Biochemist: How does a nanobody hold a surface where tyrosine rings and glutamines sit beside glycines that offer only backbone, with charged groups nearby? That is the problem this site poses on an NADH dehydrogenase from Oceanobacillus.

The target sequence: MDSEMILKWMQERKSVRSFTEQEVDTRLIFKIIDHVRLAPSGFNAQPWRFVIVKDKNMIQKLYQYSGYQKQLNTASCVIVLYSDLLDVHGKVEDVLHPEMSPDKKRSDKKALLETLEVAPDVLQSQGYIALGYLLLALTAYSISSVPMLGFDLEKVKAMLKIKGSILSVVAAGYGVDEGHAHHRLALDEIARLYEREERSLL

The starting nanobody: QVQLQESGGGLVQPGGSLRLSCAASGSIFRNSAFGWYRQAPGKQRELVAAITLGGSTDYADSVKGRFTISRDNAKNTVYLQMNSLKPEDTAVYYCTAVDLSRRKSYWGQGTQVTVSS

The predicted pose of the binder on its target:
């Protein structure tokens, strides 16, 4: 049963900051993203966009823009995840399911356009769902990674011709080690069963 | 608006030493990794030394063992100690800060280092 495998990958996924010289196949990265794109999003907006960087000179520039984070020295590739809400706006018709009734399509289109106008951060944040998918999918293929955001983001956007907001810069490769053990808040600090309050006495 | 101020450049004989300084505002200093770059005439700008927020250092191969980058939290200043200077170290040296909180970088105006007999 496949449920135990996903839980195992959640346990195994750790940020790894040193990689071997073995290159990750670009076709494998695109195969992974072809599944990551199936992540859910509000209004099916699908705001996530990806730039794959493998050129060593460009990765050296990313190293400099990151304040010299050493994981970039050995990365096989860098996956830049961003949200592009202008592109979402241009594609509002394309994300409507073709089997929807005309009334449903019109309603969903109106809701997406209104949300782009009044709450764009809600749509932008949906890109983080794809980040979670990406990190797990990489782990399932034994590809180690570390997500980062500590960059001169304007220089990254200019170099990669990104229009939109960078959500994460992911260094990836085959890891030299397993990374640090997880340290997380206890389960009872982050989750509770809502209990219906006992009816008060009059 | 000058957010990084380099000093300490000059003329020195081969084998000599210089210490470059880069003064930053307290908020930039506390939030930044720093780098020293150099550019010789007709050459591309190159990273010479770097120091992360956490104090880890990195050096170009051409300067390892001769140059030392350090940071002084009390003075909000980053230093480049340059020893055993060679004529090929002649360049304009630039201080940069990558401010990880503001997600921006800053460049100084540069200071000339000339190594000549």

Structural biologist: It has to combine close packing with well-placed hydrogen bonds. Every structure and outcome here is computed, not measured in an assay. Numbering runs sequentially along each chain, without an antibody scheme.

At the start, the binder's A33, L47, A50 and T52 surround target Y68, while its Y37 and D58 hydrogen-bond to target Q64 and Y63. Its CDR3 loop reaches target G67 and the stretch from L149 to L153.

Biochemist: Do T to S at position 52 and L to D at position 100 make a better or a worse binder?

Structural biologist: A far worse one, by prediction. Binder T52, in CDR2, rests against target Y68, and L100, in CDR3, covers target G150. Serine gives up a methyl group, and aspartate puts a charge where a hydrocarbon lay against backbone. Either could be costly, but the candidate has no reliable placement from which to read new contacts.

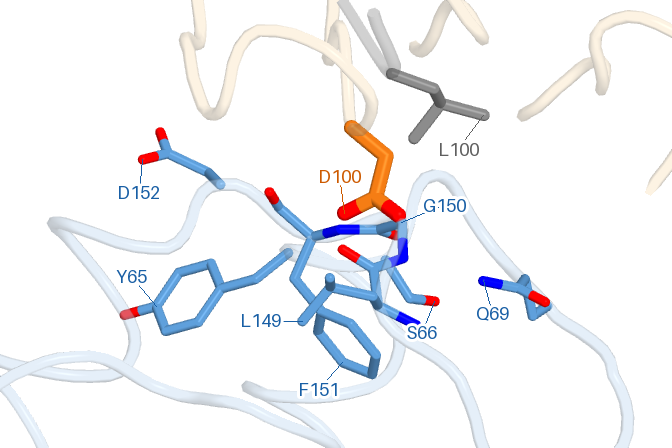
L to D at position 100, overlaid on the earlier pose near target G150 and D152, with the old side chain gray, the new one orange and target residues blue. Throughout, dashed lines are the polar contacts of just the one model drawn; the text goes by what most predictions agree on, which may be fewer bonds.

Biochemist: Rate A to G at position 33, G to S at 35, T to L at 52 and L to Y at 100: helps, hurts or neutral?

Structural biologist: Hurts badly in the prediction. In CDR1, binder A33 contacts target G67 and Y68, and G35 grazes Y68. The mutations reshape that pocket while putting a bulky ring by target G150. Crowding is plausible, but with the pose uncertain, no single change can be blamed.

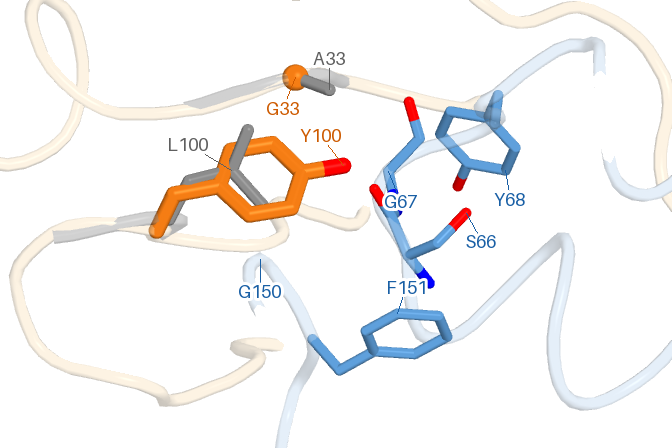
L to Y at position 100 and A to G at 33, overlaid on the earlier pose near target G67, Y68 and G150.

Biochemist: Could L to V at position 100 and S to W at 105 cost the binder some grip?

Structural biologist: Yes, the predicted grip loosens greatly, and no dependable pose emerges. Binder S105, in CDR3, hydrogen-bonds to target D152 through both side chain and backbone. Tryptophan is unlikely to reproduce that compact arrangement, and valine may fall short of target G150.

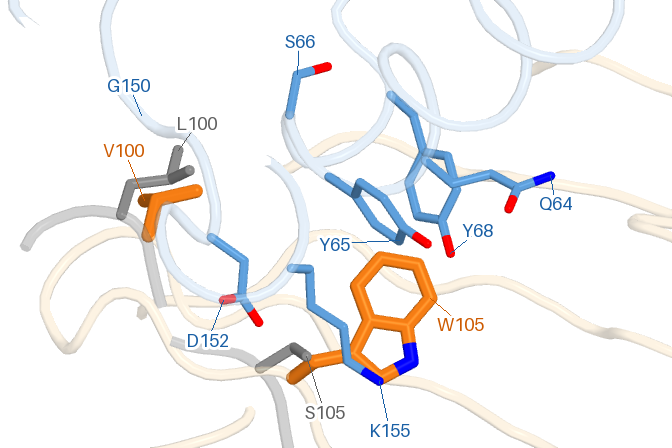
S to W at position 105 and L to V at 100, with target G150, D152 and K155.

Biochemist: Is the interaction likely to be reinforced by R to Y at position 103 and S to Y at 105?

Structural biologist: No, it is predicted to be severely undermined. Binder R103, also in CDR3, lies against target L149 and L153 and forms a backbone hydrogen bond with L153. Tyrosine keeps a hydroxyl at 105, but much farther out. Two rings may not fit here, though the unsettled pose leaves that a guess.

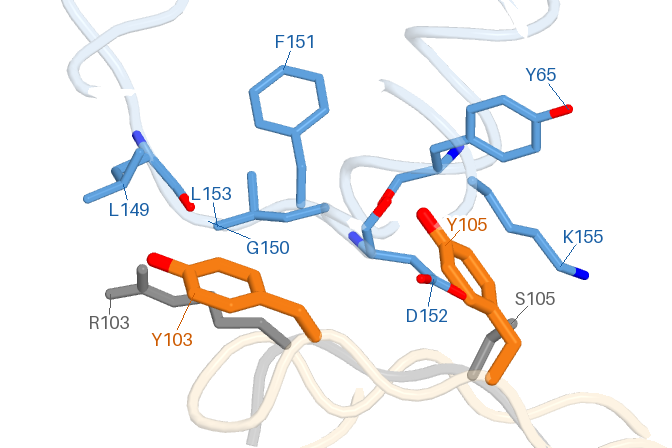
R to Y at position 103 and S to Y at 105, overlaid on the earlier pose near target L149, D152 and L153.

Biochemist: Better or worse with F to Y at position 34, A to W at 50, R to K at 103 and S to R at 105?

Structural biologist: Far worse, as modelled, with no convincing placement. Binder F34 only brushes target Y68, but A50 sits against it, probably leaving little room for tryptophan. Lysine preserves the charge at 103, and arginine at 105 could in principle pair with target D152, yet matching charges evidently isn't enough for this set.

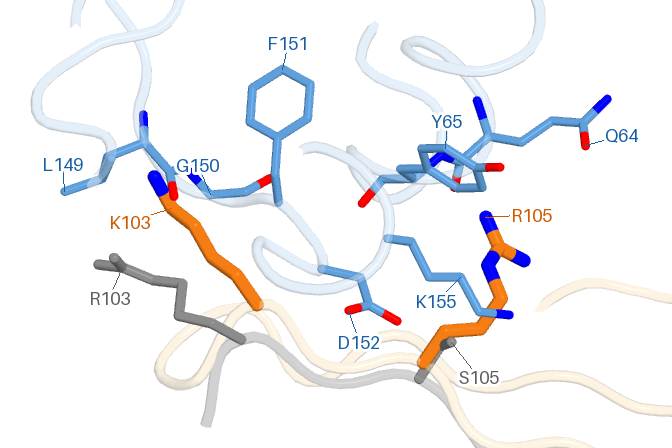
R to K at position 103 and S to R at 105, overlaid on the earlier pose near target L149, D152 and K155.

Biochemist: How do you rate F to Y at position 34, T to S at 52, R to T at 103 and K to R at 104?

Structural biologist: They hurt the predicted binding greatly. Binder K104 scarcely meets target D152, and most of these swaps look mild. The sharpest is threonine at 103, which lacks arginine's reach along target L149 and L153. Without a trustworthy pose, it is only a suspect.

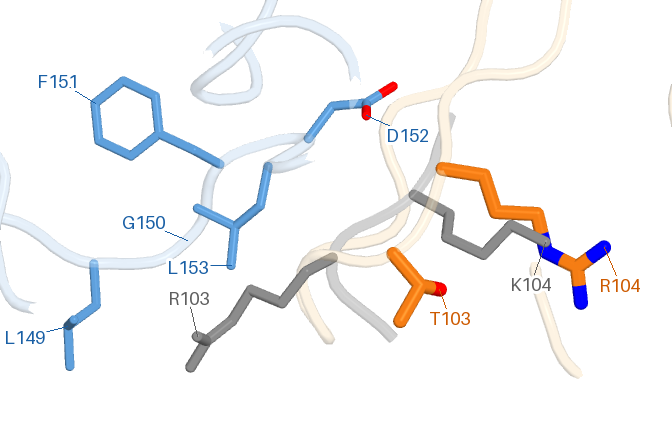
R to T at position 103 and K to R at 104, with target L149, D152 and L153.

Biochemist: Could A to S at position 33, F to W at 34, A to R at 50 and D to E at 58 loosen the grip?

Structural biologist: Yes, drastically in the prediction, leaving the placement unresolved. Three of the binder's side chains around target Y68 grow at once, which may crowd the ring. Glutamate also extends the carboxylate at 58, possibly spoiling its hydrogen bond to target Y63.

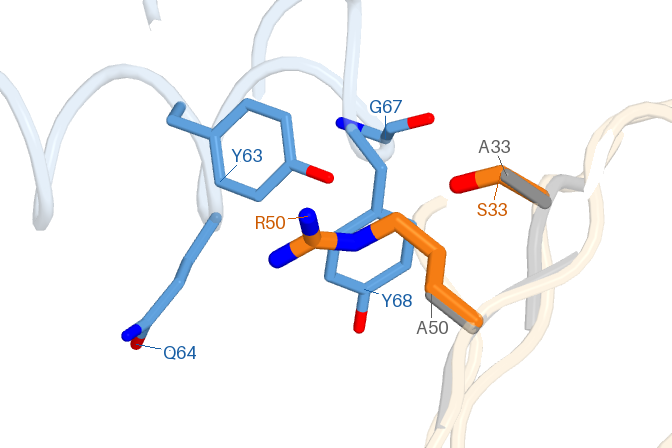
A to R at position 50 and A to S at 33, overlaid on the earlier pose near target G67 and Y68.

Biochemist: Are A to G at position 33 and T to N at 52 likely to reinforce the interaction?

Structural biologist: Yes, the prediction improves, and this becomes the current lead. Binder N52 keeps threonine's packing on target Y68 and adds a hydrogen bond to its backbone, a natural job for an amide. G33 now only skims target G67 and Y68. The new bond is a plausible cause, but the mutations arrive together, and G33 also appeared in an earlier, much poorer candidate.

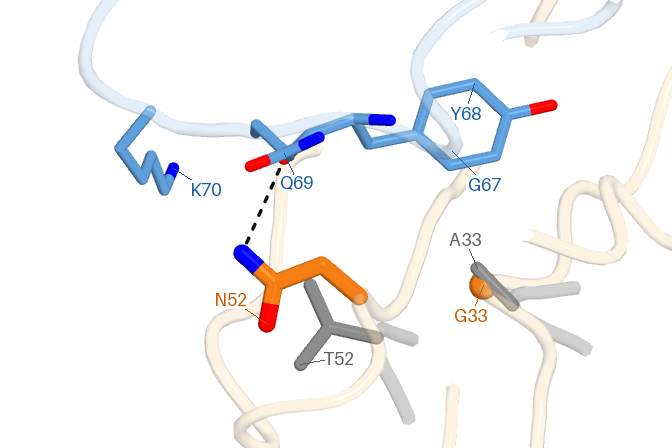
T to N at position 52 and A to G at 33, with target G67, Y68 and Q69.

Biochemist: Does G to D at position 54 make the current lead better or worse?

Structural biologist: Worse, by prediction, so it is set aside. Neither residue at this CDR2 position makes lasting contact with the target. Replacing glycine can restrict a turn, but the contacts don't explain the result.

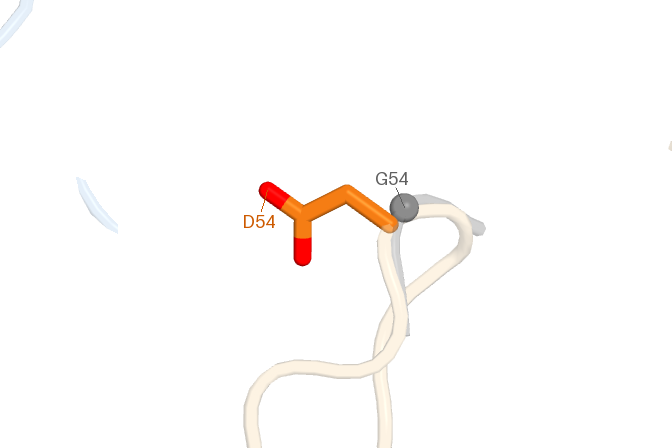
G to D at position 54, with no target residue near enough to draw.

Biochemist: T to F at position 96: helps, hurts or neutral?

Structural biologist: Helps, in the prediction, and it joins the current lead. At the base of CDR3, binder T96 hardly reaches target Y68, whereas F96 nestles against Q64, Y65 and Y68. Binder Y37 also gains packing on target Y68, and V98 on Y65. The ring seems to fill spare space among the tyrosines, outweighing the loss of the backbone hydrogen bond between binder R103 and target L153.

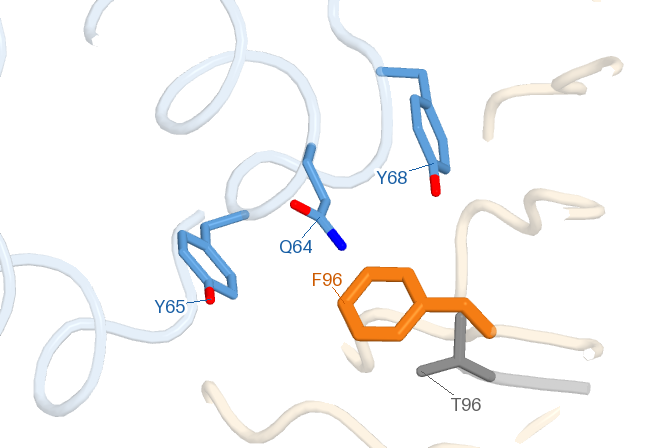
T to F at position 96, with target Q64, Y65 and Y68.

Biochemist: Could D to N at position 58 and L to S at 100 cost some grip?

Structural biologist: Yes, a great deal of the predicted grip, along with any clear pose. Asparagine may accept target Y63's hydrogen bond less strongly, and serine removes most of the cover over target G150. Every replacement of binder L100 so far accompanies a large loss, though always alongside other mutations.

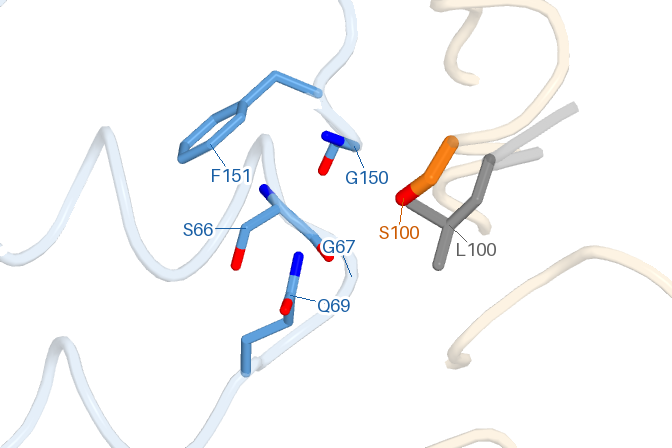
L to S at position 100, overlaid on the earlier pose near target G150 and F151.

Biochemist: Is F to I at position 34 likely to reinforce the interaction?

Structural biologist: No, the prediction stays about level, and the current lead keeps F34. Both residues make only glancing contact with target Y68. This side chain probably serves mainly the nanobody's core, where another hydrophobic residue can substitute.

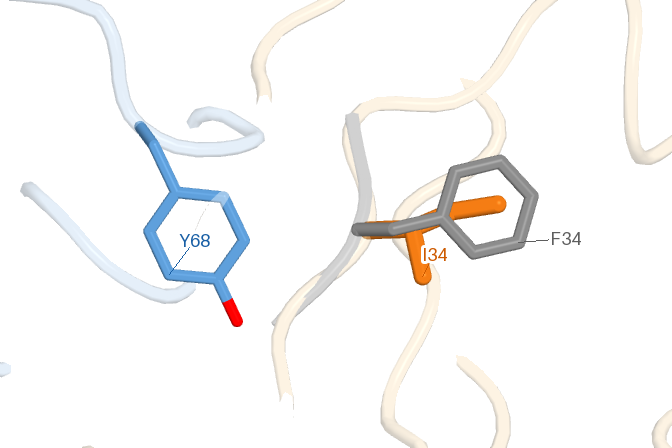
F to I at position 34, with target Y68.

Biochemist: Better or worse with G to M at position 33, F to S at 34, N to Y at 52 and K to D at 104?

Structural biologist: Predicted to be far worse, with no credible placement. Tyrosine removes the amide that bonds to target Y68's backbone, and methionine adds bulk nearby. Serine may weaken the nanobody's core, while aspartate brings a like charge toward target D152. Their shares can't be separated.

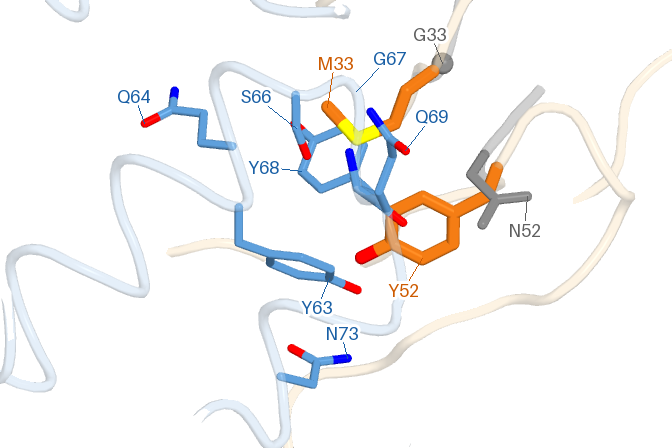
N to Y at position 52 and G to M at 33, overlaid on the earlier pose near target G67, Y68 and Q69.

Biochemist: How does S to D at position 56 rate?

Structural biologist: Neutral, as computed, so the current lead stands. Binder S56, in CDR2, has no persistent target contact, and D56 just grazes target K70. The charges are complementary, but so marginal an encounter probably adds little.

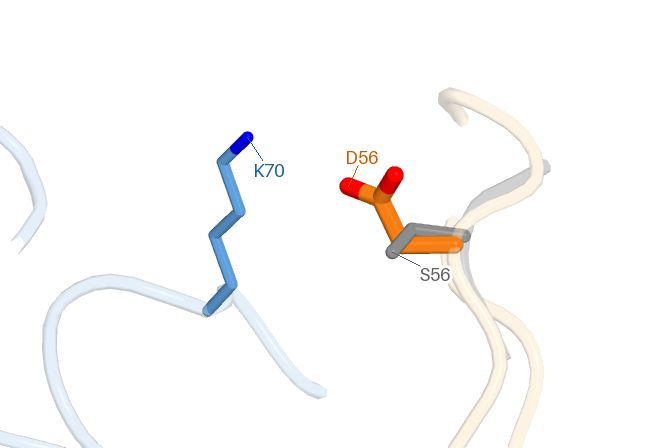
S to D at position 56, with target K70.

Biochemist: Could I to L at position 51 loosen the grip?

Structural biologist: No, the predicted grip stays much as before, and the mutation isn't kept. Neither isomer at this CDR2 position engages the target steadily, and their size and hydrophobicity are similar.

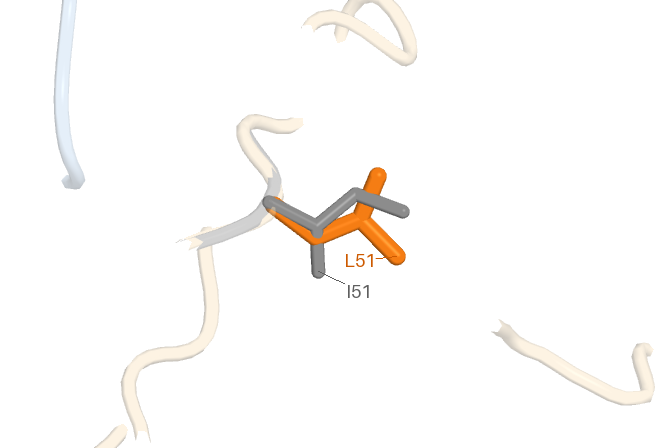
I to L at position 51, with no target residue near enough to draw.

Biochemist: Are I to K at position 28, G to D at 54, S to D at 56 and R to E at 102 likely to reinforce the interaction?

Structural biologist: Yes, the prediction favors them, and all four enter the current lead. The contacts don't show why. Binder positions 28, in CDR1, 54 and 102, in CDR3, have no steady target contact before or after. D56 only brushes target K70, and binder R103 loses its packing on L153. Overall charge or loop shape might matter. Alone, D54 was unfavorable and D56 neutral, so the gain belongs to the set.

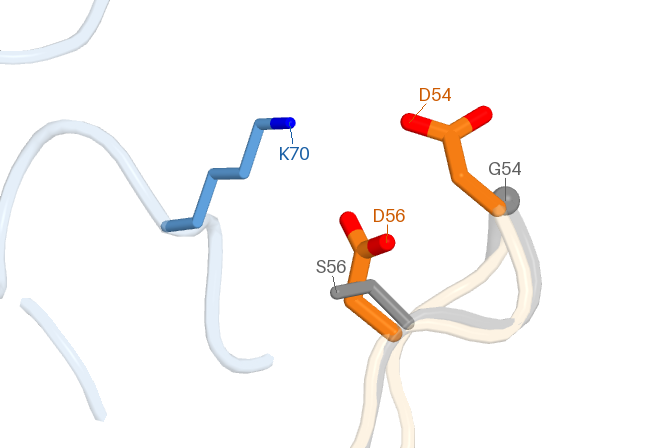
S to D at position 56 and G to D at 54, with target K70.

Biochemist: Better or worse with G to N at position 35, V to I at 98, R to T at 103 and K to L at 104?

Structural biologist: Far worse in the prediction, and the pose becomes uncertain. Binder V98 fits against target Y65 and G67, so extra bulk there, or at 35 beside target Y68, may crowd the interface. Threonine at 103 may also forfeit the contact with target L149.

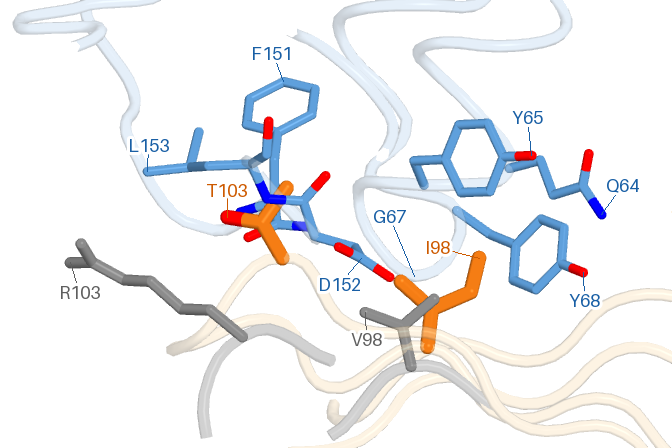
V to I at position 98 and R to T at 103, overlaid on the earlier pose near target Y65, G67 and D152.

Biochemist: Which design comes out best overall?

Structural biologist: The one carrying K28, G33, N52, D54, D56, F96 and E102. It is predicted to bind far better than the start, with a confidently modelled interface.

Its sequence: QVQLQESGGGLVQPGGSLRLSCAASGSKFRNSGFGWYRQAPGKQRELVAAINLDGDTDYADSVKGRFTISRDNAKNTVYLQMNSLKPEDTAVYYCFAVDLSERKSYWGQGTQVTVSS

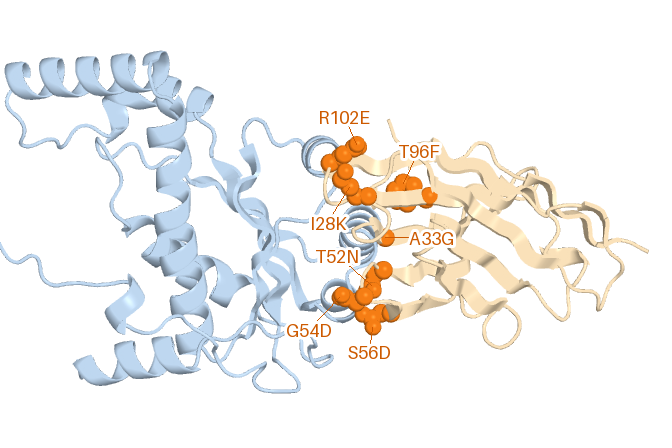
The whole final complex, with the target pale blue, the binder pale orange and side chains that differ from the start as orange spheres.

Biochemist: So what does this target want from a binder?

Structural biologist: The predictions favor a close-fitting pocket around target Y68: binder L47 and a small A50 against the ring, an amide at 52 for its backbone, and an aromatic at 96 that also reaches target Q64 and Y65. F96 is the only gain traced to a single mutation. Binder Y37 hydrogen-bonds to target Q64 and Y68, and D58 supplies a carboxylate for Y63.

Along CDR3, they favor keeping hydrophobic V98 against target Y65 and G67, L100 over G150, the long R103 beside L149, and a small hydroxyl at 105 for D152. They disfavor candidates with bulk at 33, 50 or 105, or with D58, L100 or R103 replaced, although each of those warnings rests on mutations made in combination.